Target: HsaB, the reductase subunit of a flavin-dependent monooxygenase from Actinomycetes.

Target sequence: MSNVSESLRSVPSDAGVDPRILREVAGTFATGITIITCAVDGVPHGCAANAVMSLSLQPPLMLISLAETSRTRVAIERSGSFAINILSDDERGRELCSTFSGRADDKFQRSPFRSGCLGSPVLEGSLGRFECSVEDSHVTGDHTIFIGRVHRAAHADGDPLVFFRGRSRSLAA

Starting minibinder: PKKRNLSKDQVTAAFAVQEEFEADNPDLAEELEDAMSRSQEENPGSVQTRFDAAADALLEFFEEHGAEEYREKVKAIVQ

Computed backbone of the complex, before any changes:
Amino acid sequence: MSNVSESLRSVPSDAGVDPRILREVAGTFATGITIITCAVDGVPHGCAANAVMSLSLQPPLMLISLAETSRTRVAIERSGSFAINILSDDERGRELCSTFSGRADDKFQRSPFRSGCLGSPVLEGSLGRFECSVEDSHVTGDHTIFIGRVHRAAHADGDPLVFFRGRSRSLAA
Amino acid sequence: PKKRNLSKDQVTAAFAVQEEFEADNPDLAEELEDAMSRSQEENPGSVQTRFDAAADALLEFFEEHGAEEYREKVKAIVQ
Repeated sequence: MSNVSESLRSVPSDAGVDPRILREVAGTFATGITIITCAVDGVPHGCAANAVMSLSLQPPLMLISLAETSRTRVAIERSGSFAINILSDDERGRELCSTFSGRADDKFQRSPFRSGCLGSPVLEGSLGRFECSVEDSHVTGDHTIFIGRVHRAAHADGDPLVFFRGRSRSLAA
Repeated sequence: PKKRNLSKDQVTAAFAVQEEFEADNPDLAEELEDAMSRSQEENPGSVQTRFDAAADALLEFFEEHGAEEYREKVKAIVQ
């Protein structure tokens, strides 16, 4: 039994569901972890993200959601394309997760990559990737949804780095 | 790059030809990916510009390597 008393106080009188509770409940939905990347005039951008889902097989579409405050969100609006780099549960994947979750200015200097089919960085050591052009986008609430048309996809052997209850972890036995 | 005004469907189809070539010719797969990557680095700009650059790079690579079957498939898509 986790923090029951805090849960019972989750509904503020003036705003509906408490954002803290929303985040805690959302965290019970385990996900992989990705680095969303793009390039604007040859300058690479990227951030760690887990708000990613498969949307459609035909046409091939992915969906990502990035905070309004994300510099990567602004960059994607300019580039019109992005890549989704899925992280593996190994030293490289944990390093990428740490690097791209922060605000370091040298993320791409420390993280080997090549330009993908539409110029978005494809990070070395990824468990999988989707290379997309922006099909559509929607500003909604405090996020922007991007719908990505998938032009290339690939995967490698390995286990995913998992995000659960606000922390990264191994896929458990 | 040649201006073609490719649709997203045309671009997806062209990249499917790239994947087919790489599967059929694994010895050349890395070389083709390098050529595509270099083309993107040399042609920054709008997504349309990058679509056009990708199509050009595929056609040039296939011509240079005598891959006529694949070159004709891409030509039919991007016309």

All structures and effects reported here were computed rather than measured.

## Design 1: K8F+F51K

In the starting binder, the initial reference, K8 on helix 1 hydrogen-bonded to the target's V134 backbone, paired with E135 and lay against R149. F51 on helix 3 rested on target L118, S133 and H151. With K8F+F51K introduced, predicted affinity held steady. F8 traded the polar bonds for packing on S133, R149 and H151, while K51 only grazed L118. Gains and losses may have cancelled, and neither mutation was kept.

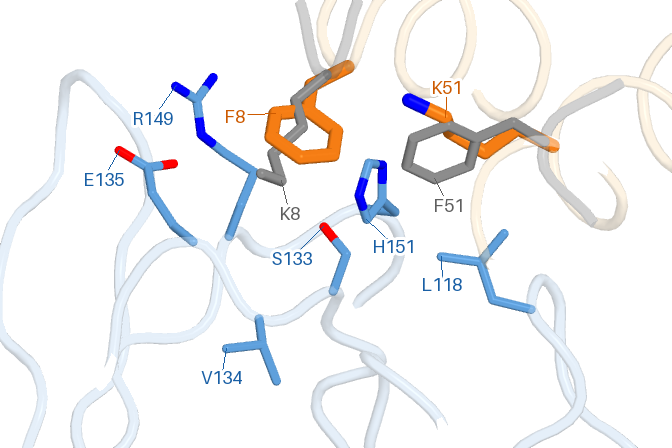
K8F+F51K near target L118, E135 and H151, with old side chains gray, new ones orange and target residues blue. Each close-up shows one of several predicted models, with close polar atoms joined by dashes; the text counts only contacts that most of the models share.

## Design 2: F51M

F51M alone replaced the ring lying on target L118, S133 and H151. The outcome was a predicted gain in binding, and this became the reference. M51 retained only L118, so the contacts did not explain the gain, though a flexible hydrophobic chain may have fitted more easily than a ring.

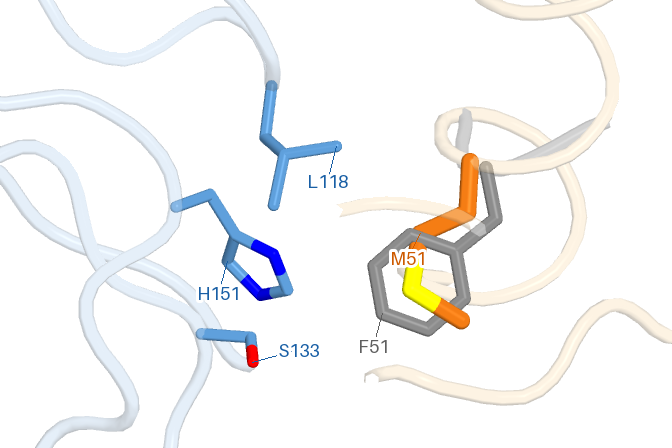
F51M beside target L118, S133 and H151.

## Design 3: F15T+E19D+E30I+P44A

On helix 1, F15 packed against target C117, H151 and R152, and E19 paired with R152. E30 on helix 2 brushed target R114, and the loop residue P44 touched target D41. In silico, the mutations sharply lowered affinity. No reliable bound arrangement emerged. Losing the F15 ring was a plausible cause, but was not tested alone here.

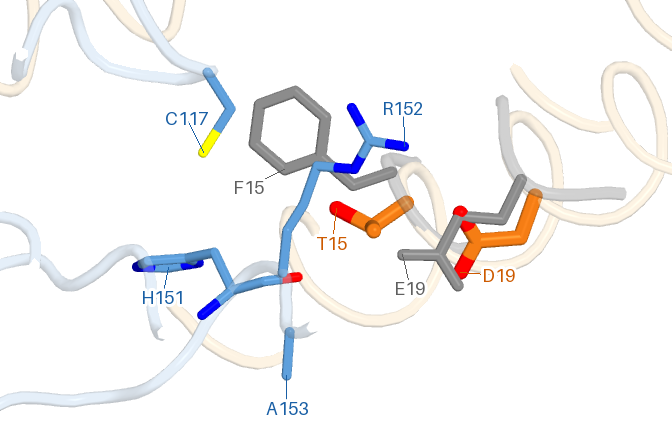
F15T+E19D laid onto the earlier design's pose, near target C117, H151 and R152.

## Design 4: K8Y+T12W

K8 contacted target V134, E135, R149 and H151, while T12, a helical turn away, hydrogen-bonded to H151. The variant was predicted to bind far less tightly than the reference and could not be placed with confidence. Since design 1 had tolerated a ring at position 8, the bulky tryptophan was the likelier problem.

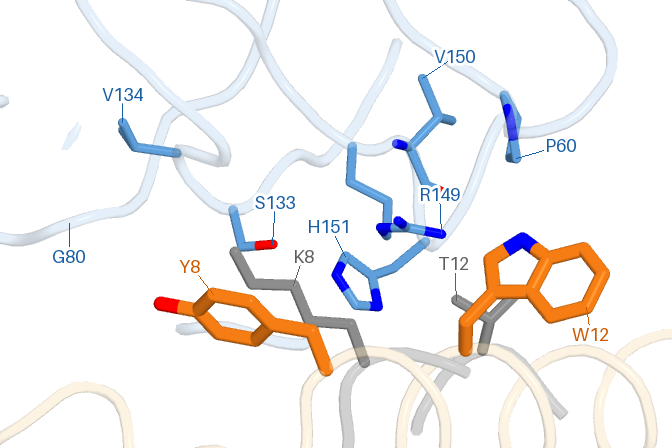
K8Y+T12W near target V134, R149 and H151.

## Design 5: T12I+E22V+V47L+A54N

T12 bonded to target H151, and E22 on helix 1 paired with R152. On helix 3, V47 lay on target G80 and A54 skimmed C117. With these mutations, modelled affinity fell steeply. I12 packed on R149 and H151, L47 on L118, and N54 bonded to the C117 backbone. However, V22 lost steady contact, and the binder's F15 and E33 let go of H151 and R152, respectively. The new contacts apparently could not replace the old ones.

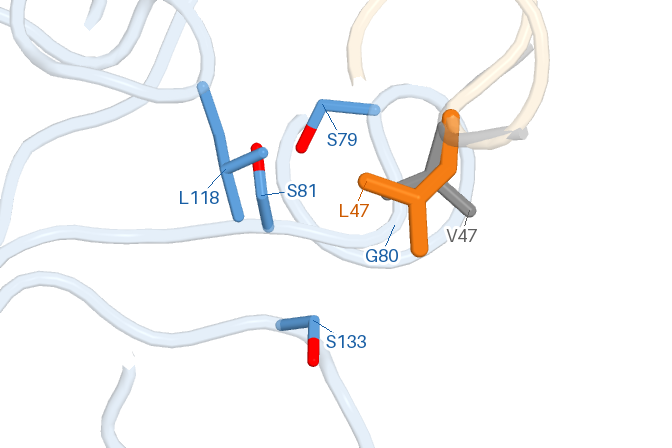
V47L near target G80, S81 and L118.

## Design 6: K8F+T12L+E22Q+E41S

These mutations replaced K8 at target V134 and E135, T12 at H151, E22 at R152, and helix 2's E41, which hydrogen-bonded to S115. The outcome was a large predicted loss of binding, with no dependable model of the complex. A larger, nonpolar residue at position 12 was again a suspect, though not the only one.

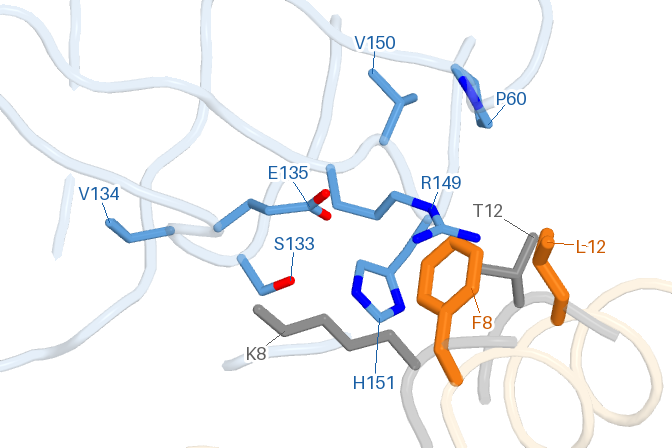
K8F+T12L near target V134, E135 and H151.

## Design 7: V11T+E22M

On helix 1, V11 rested on target H151 and E22 formed a salt bridge with R152. The pair was computed to raise affinity and was carried forward. T11 kept the H151 contact, whereas M22 hardly reached R152. The salt bridge was evidently dispensable, perhaps because the binder's E19 and E33 could also pair with that arginine. The source of the gain was unclear.

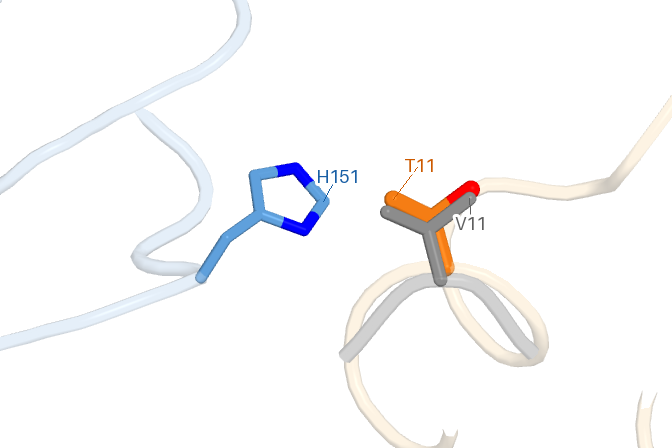
V11T beside target H151.

## Design 8: K8L+V78I

K8 now touched target S133 and bonded to the V134 backbone, while V78 on helix 4 had no lasting target contact. The variant was expected to bind about as tightly as the reference, which stayed in place. L8 packed on E135 and R149, and I78 remained off the interface. Packing again seemed able to substitute for the lysine's polar bonding.

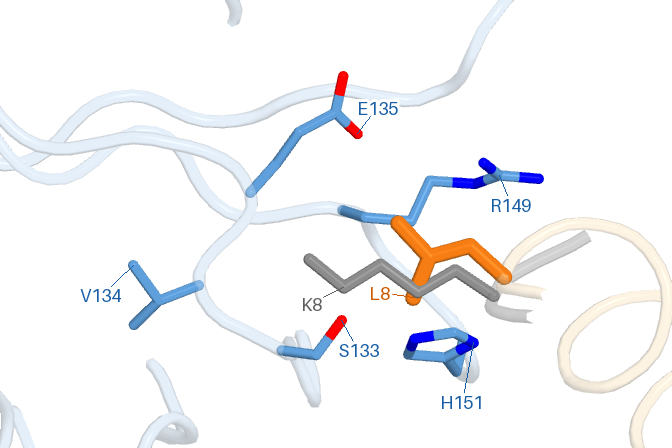
K8L near target V134, E135 and R149.

## Design 9: D9V+F15Y

D9 on helix 1 paired with target R149, and F15 lay across C117, L118, H151 and R152. With D9V+F15Y introduced, predicted affinity dropped heavily. V9 scarcely met R149. Y15 bonded to the C117 backbone but no longer packed on L118 or H151. The added hydroxyl may have shifted the ring, though the lost salt bridge could also have been responsible.

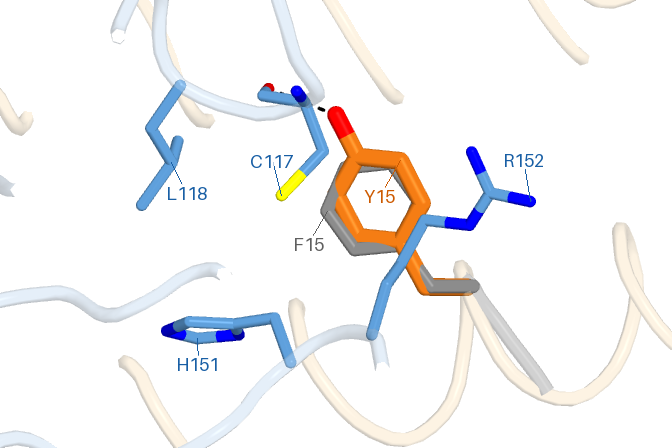
F15Y among target C117, L118, H151 and R152.

## Design 10: E19L+R50A

E19 paired with target R152, and R50 on helix 3 hydrogen-bonded to S81 and the backbones of S79 and L118. The result was a severe loss of computed binding, and the binder's position became uncertain. Neither replacement side chain could form those polar bonds, so either might have removed an anchor.

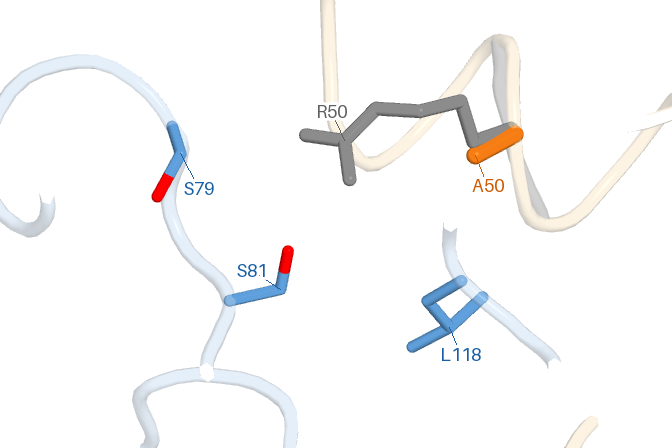
R50A laid onto the earlier design's pose, near target S79, S81 and L118.

## Design 11: T12S+Q18M+E19D+Q40A

On helix 1, T12 bonded to target R149 and H151, Q18 grazed R152, and E19 paired with it. Q40 on helix 2 lay along target C117 to G119, making backbone hydrogen bonds. In silico, the set raised affinity, and it became the reference.

S12 and D19 preserved the H151 bond and R152 salt bridge with smaller side chains, M18 packed on C117 and R152, and A40 gave up the backbone bonds. The binder's E30 and E33 gained salt bridges to R114 and R129, respectively. Smaller residues may have let the helices settle better, but no mutation could be credited alone.

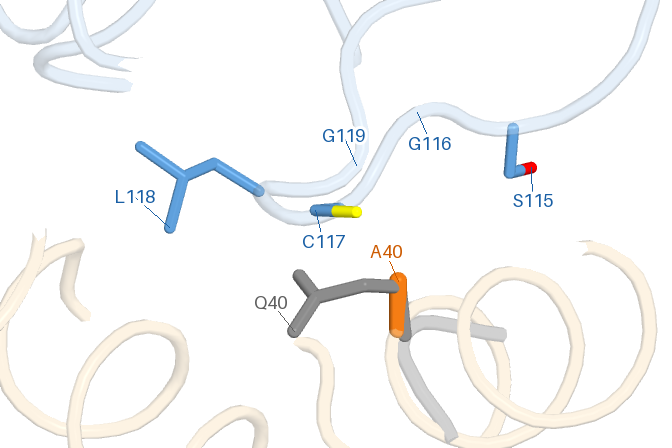
Q40A beside target S115 to G119.

## Design 12: S12E

The binder's S12 hydrogen-bonded to target H151. The S12E variant was predicted to bind much more weakly than the reference. E12 paired with R149 and touched P60 and H151, but the H151 bond disappeared, as did M51's packing on target L118. In line with the tryptophan, isoleucine and leucine variants, this suggested that the site needed a small hydroxyl-bearing residue.

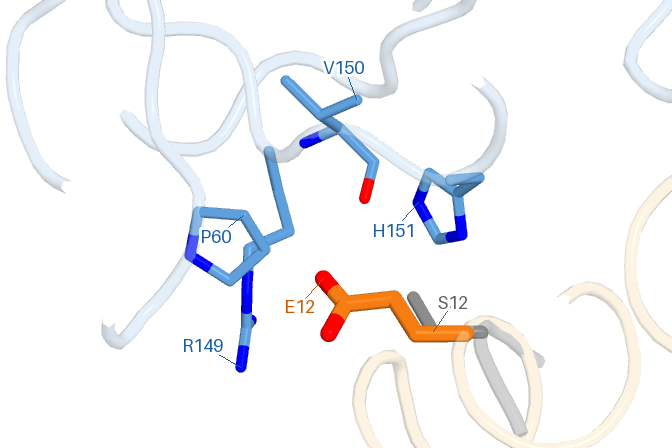
S12E near target P60, R149 and H151.

## Design 13: D9S+F15I+D34N+A40L

D9 paired with target R149, and F15 covered C117, L118, H151 and R152. On helix 2, D34 paired with target R114 and A40 skimmed G116, C117 and G119. With these mutations, modelled affinity fell sharply. L40 reached L118, but I15 lost L118 and H151. Both aspartate salt bridges vanished, along with those from E30 to R114 and E33 to R129. Poorer packing and charge pairing probably both contributed.

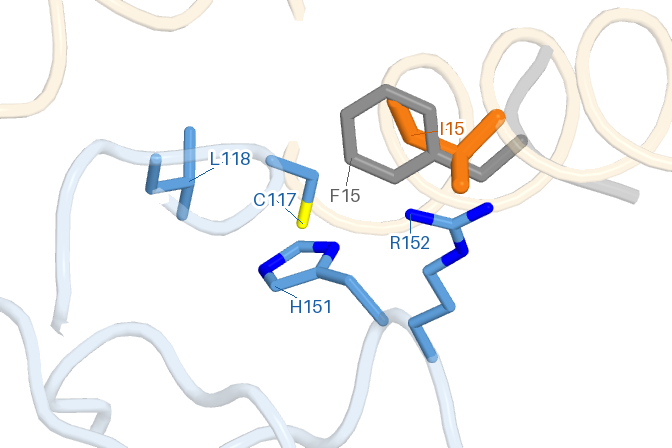
F15I among target C117, L118, H151 and R152.

## Design 14: E33V+A54R

E33 on helix 2 formed salt bridges with target R114, R129 and R152, while A54 lightly touched C117. The outcome was a major predicted loss of binding, without a trustworthy bound structure. Removing an acid and adding an arginine probably suited this positively charged surface poorly, although the two effects could not be separated.

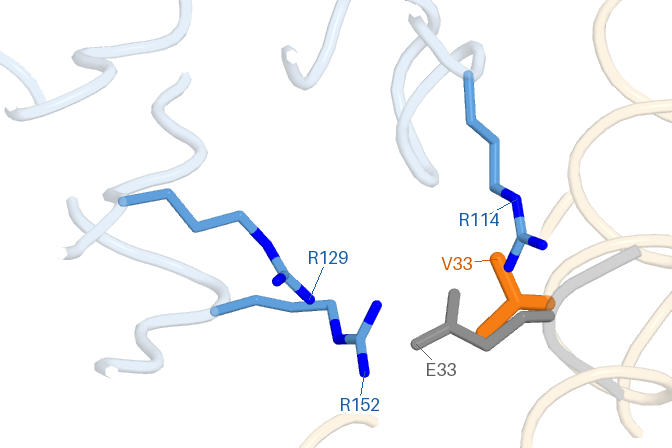
E33V laid onto the earlier design's pose, near target R114, R129 and R152.

## Design 15: S37G

S37 on helix 2 packed against target R114 and S115 and bonded to the S115 backbone. In silico, S37G left affinity essentially unchanged, and it was not adopted. G37 only brushed S115 and G116, while packing on target L118 passed from M51 to A40. The serine's hydrogen bond appeared to matter little.

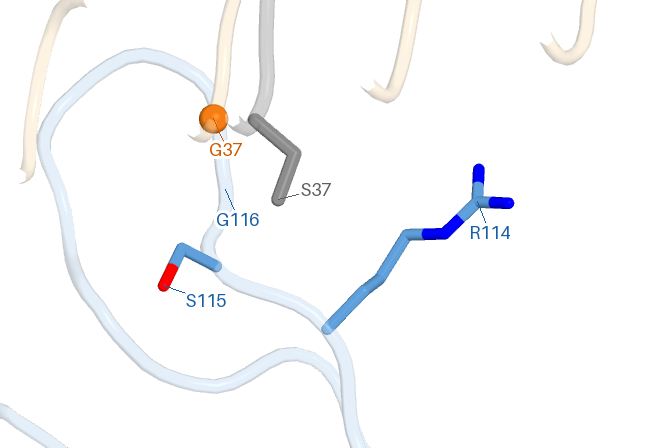
S37G beside target R114, S115 and G116.

## Design 16: M18L+D34E

M18 packed on target C117 and R152, and D34 paired with R114. The variant was expected to bind about as well as the reference, which was retained. Both new residues made only glancing contact with those partners. These interactions seemed secondary, with E30 and E33 perhaps sufficient for R114.

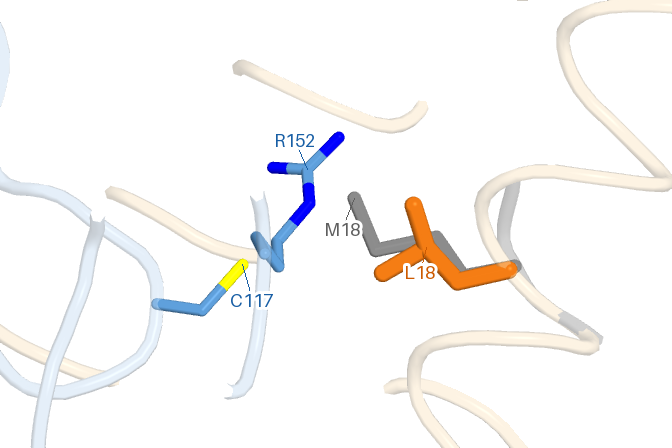
M18L near target C117 and R152.

## Design 17: F15S

F15S alone removed the binder's ring from target C117, L118, H151 and R152. With it introduced, predicted affinity plunged. S15 just reached H151 and R152, and the binder's M18 and M36 both lost C117. A new bond from S12 to the target's V150 backbone did not compensate. The ring probably supported the surrounding packing as well as supplying its own.

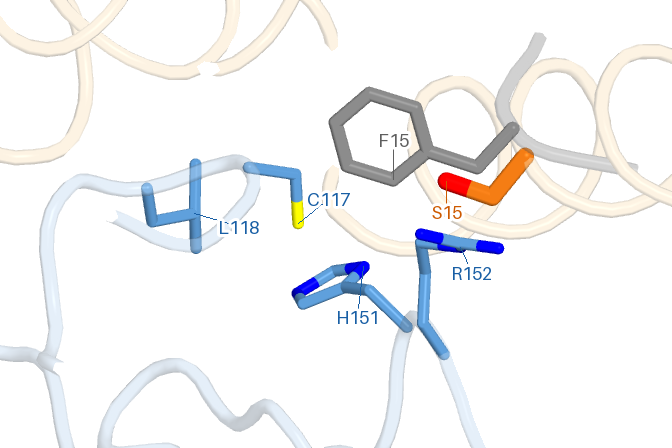
F15S among target C117, L118, H151 and R152.

## The best design and what the target favored

Design 11 was the best overall, predicted to bind far better than the start through a confidently modelled interface. It carried V11T+T12S+Q18M+E19D+E22M+Q40A+F51M.

Final sequence: PKKRNLSKDQTSAAFAVMDEFMADNPDLAEELEDAMSRSAEENPGSVQTRMDAAADALLEFFEEHGAEEYREKVKAIVQ

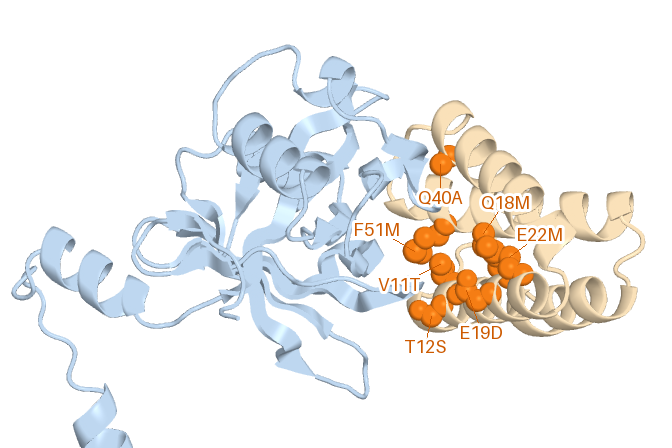
The final complex, with the target pale blue, the binder pale orange and side chains that differ from the start as orange spheres.

The predictions favored phenylalanine at binder position 15, against target C117, L118, H151 and R152, and a small serine or threonine at position 12, bonded to H151. Every replacement of F15 and every larger residue at 12 came with a large computed loss, though only F15S and S12E were tested alone. At position 51, methionine was preferred to phenylalanine beside target L118.

Around this core, the predictions favored acids facing the target's arginines: D9 for R149, D19 for R152, and E33 for R114, R129 and R152. They also favored keeping R50's hydrogen bonds to target S79, S81 and L118. Support for these came from combined mutations and was less certain. Binder positions 8, 18, 22, 34, 37 and 40 tolerated some change. The changes to avoid were replacing the F15 ring, enlarging position 12, and stripping the main polar anchors, even in exchange for new contacts.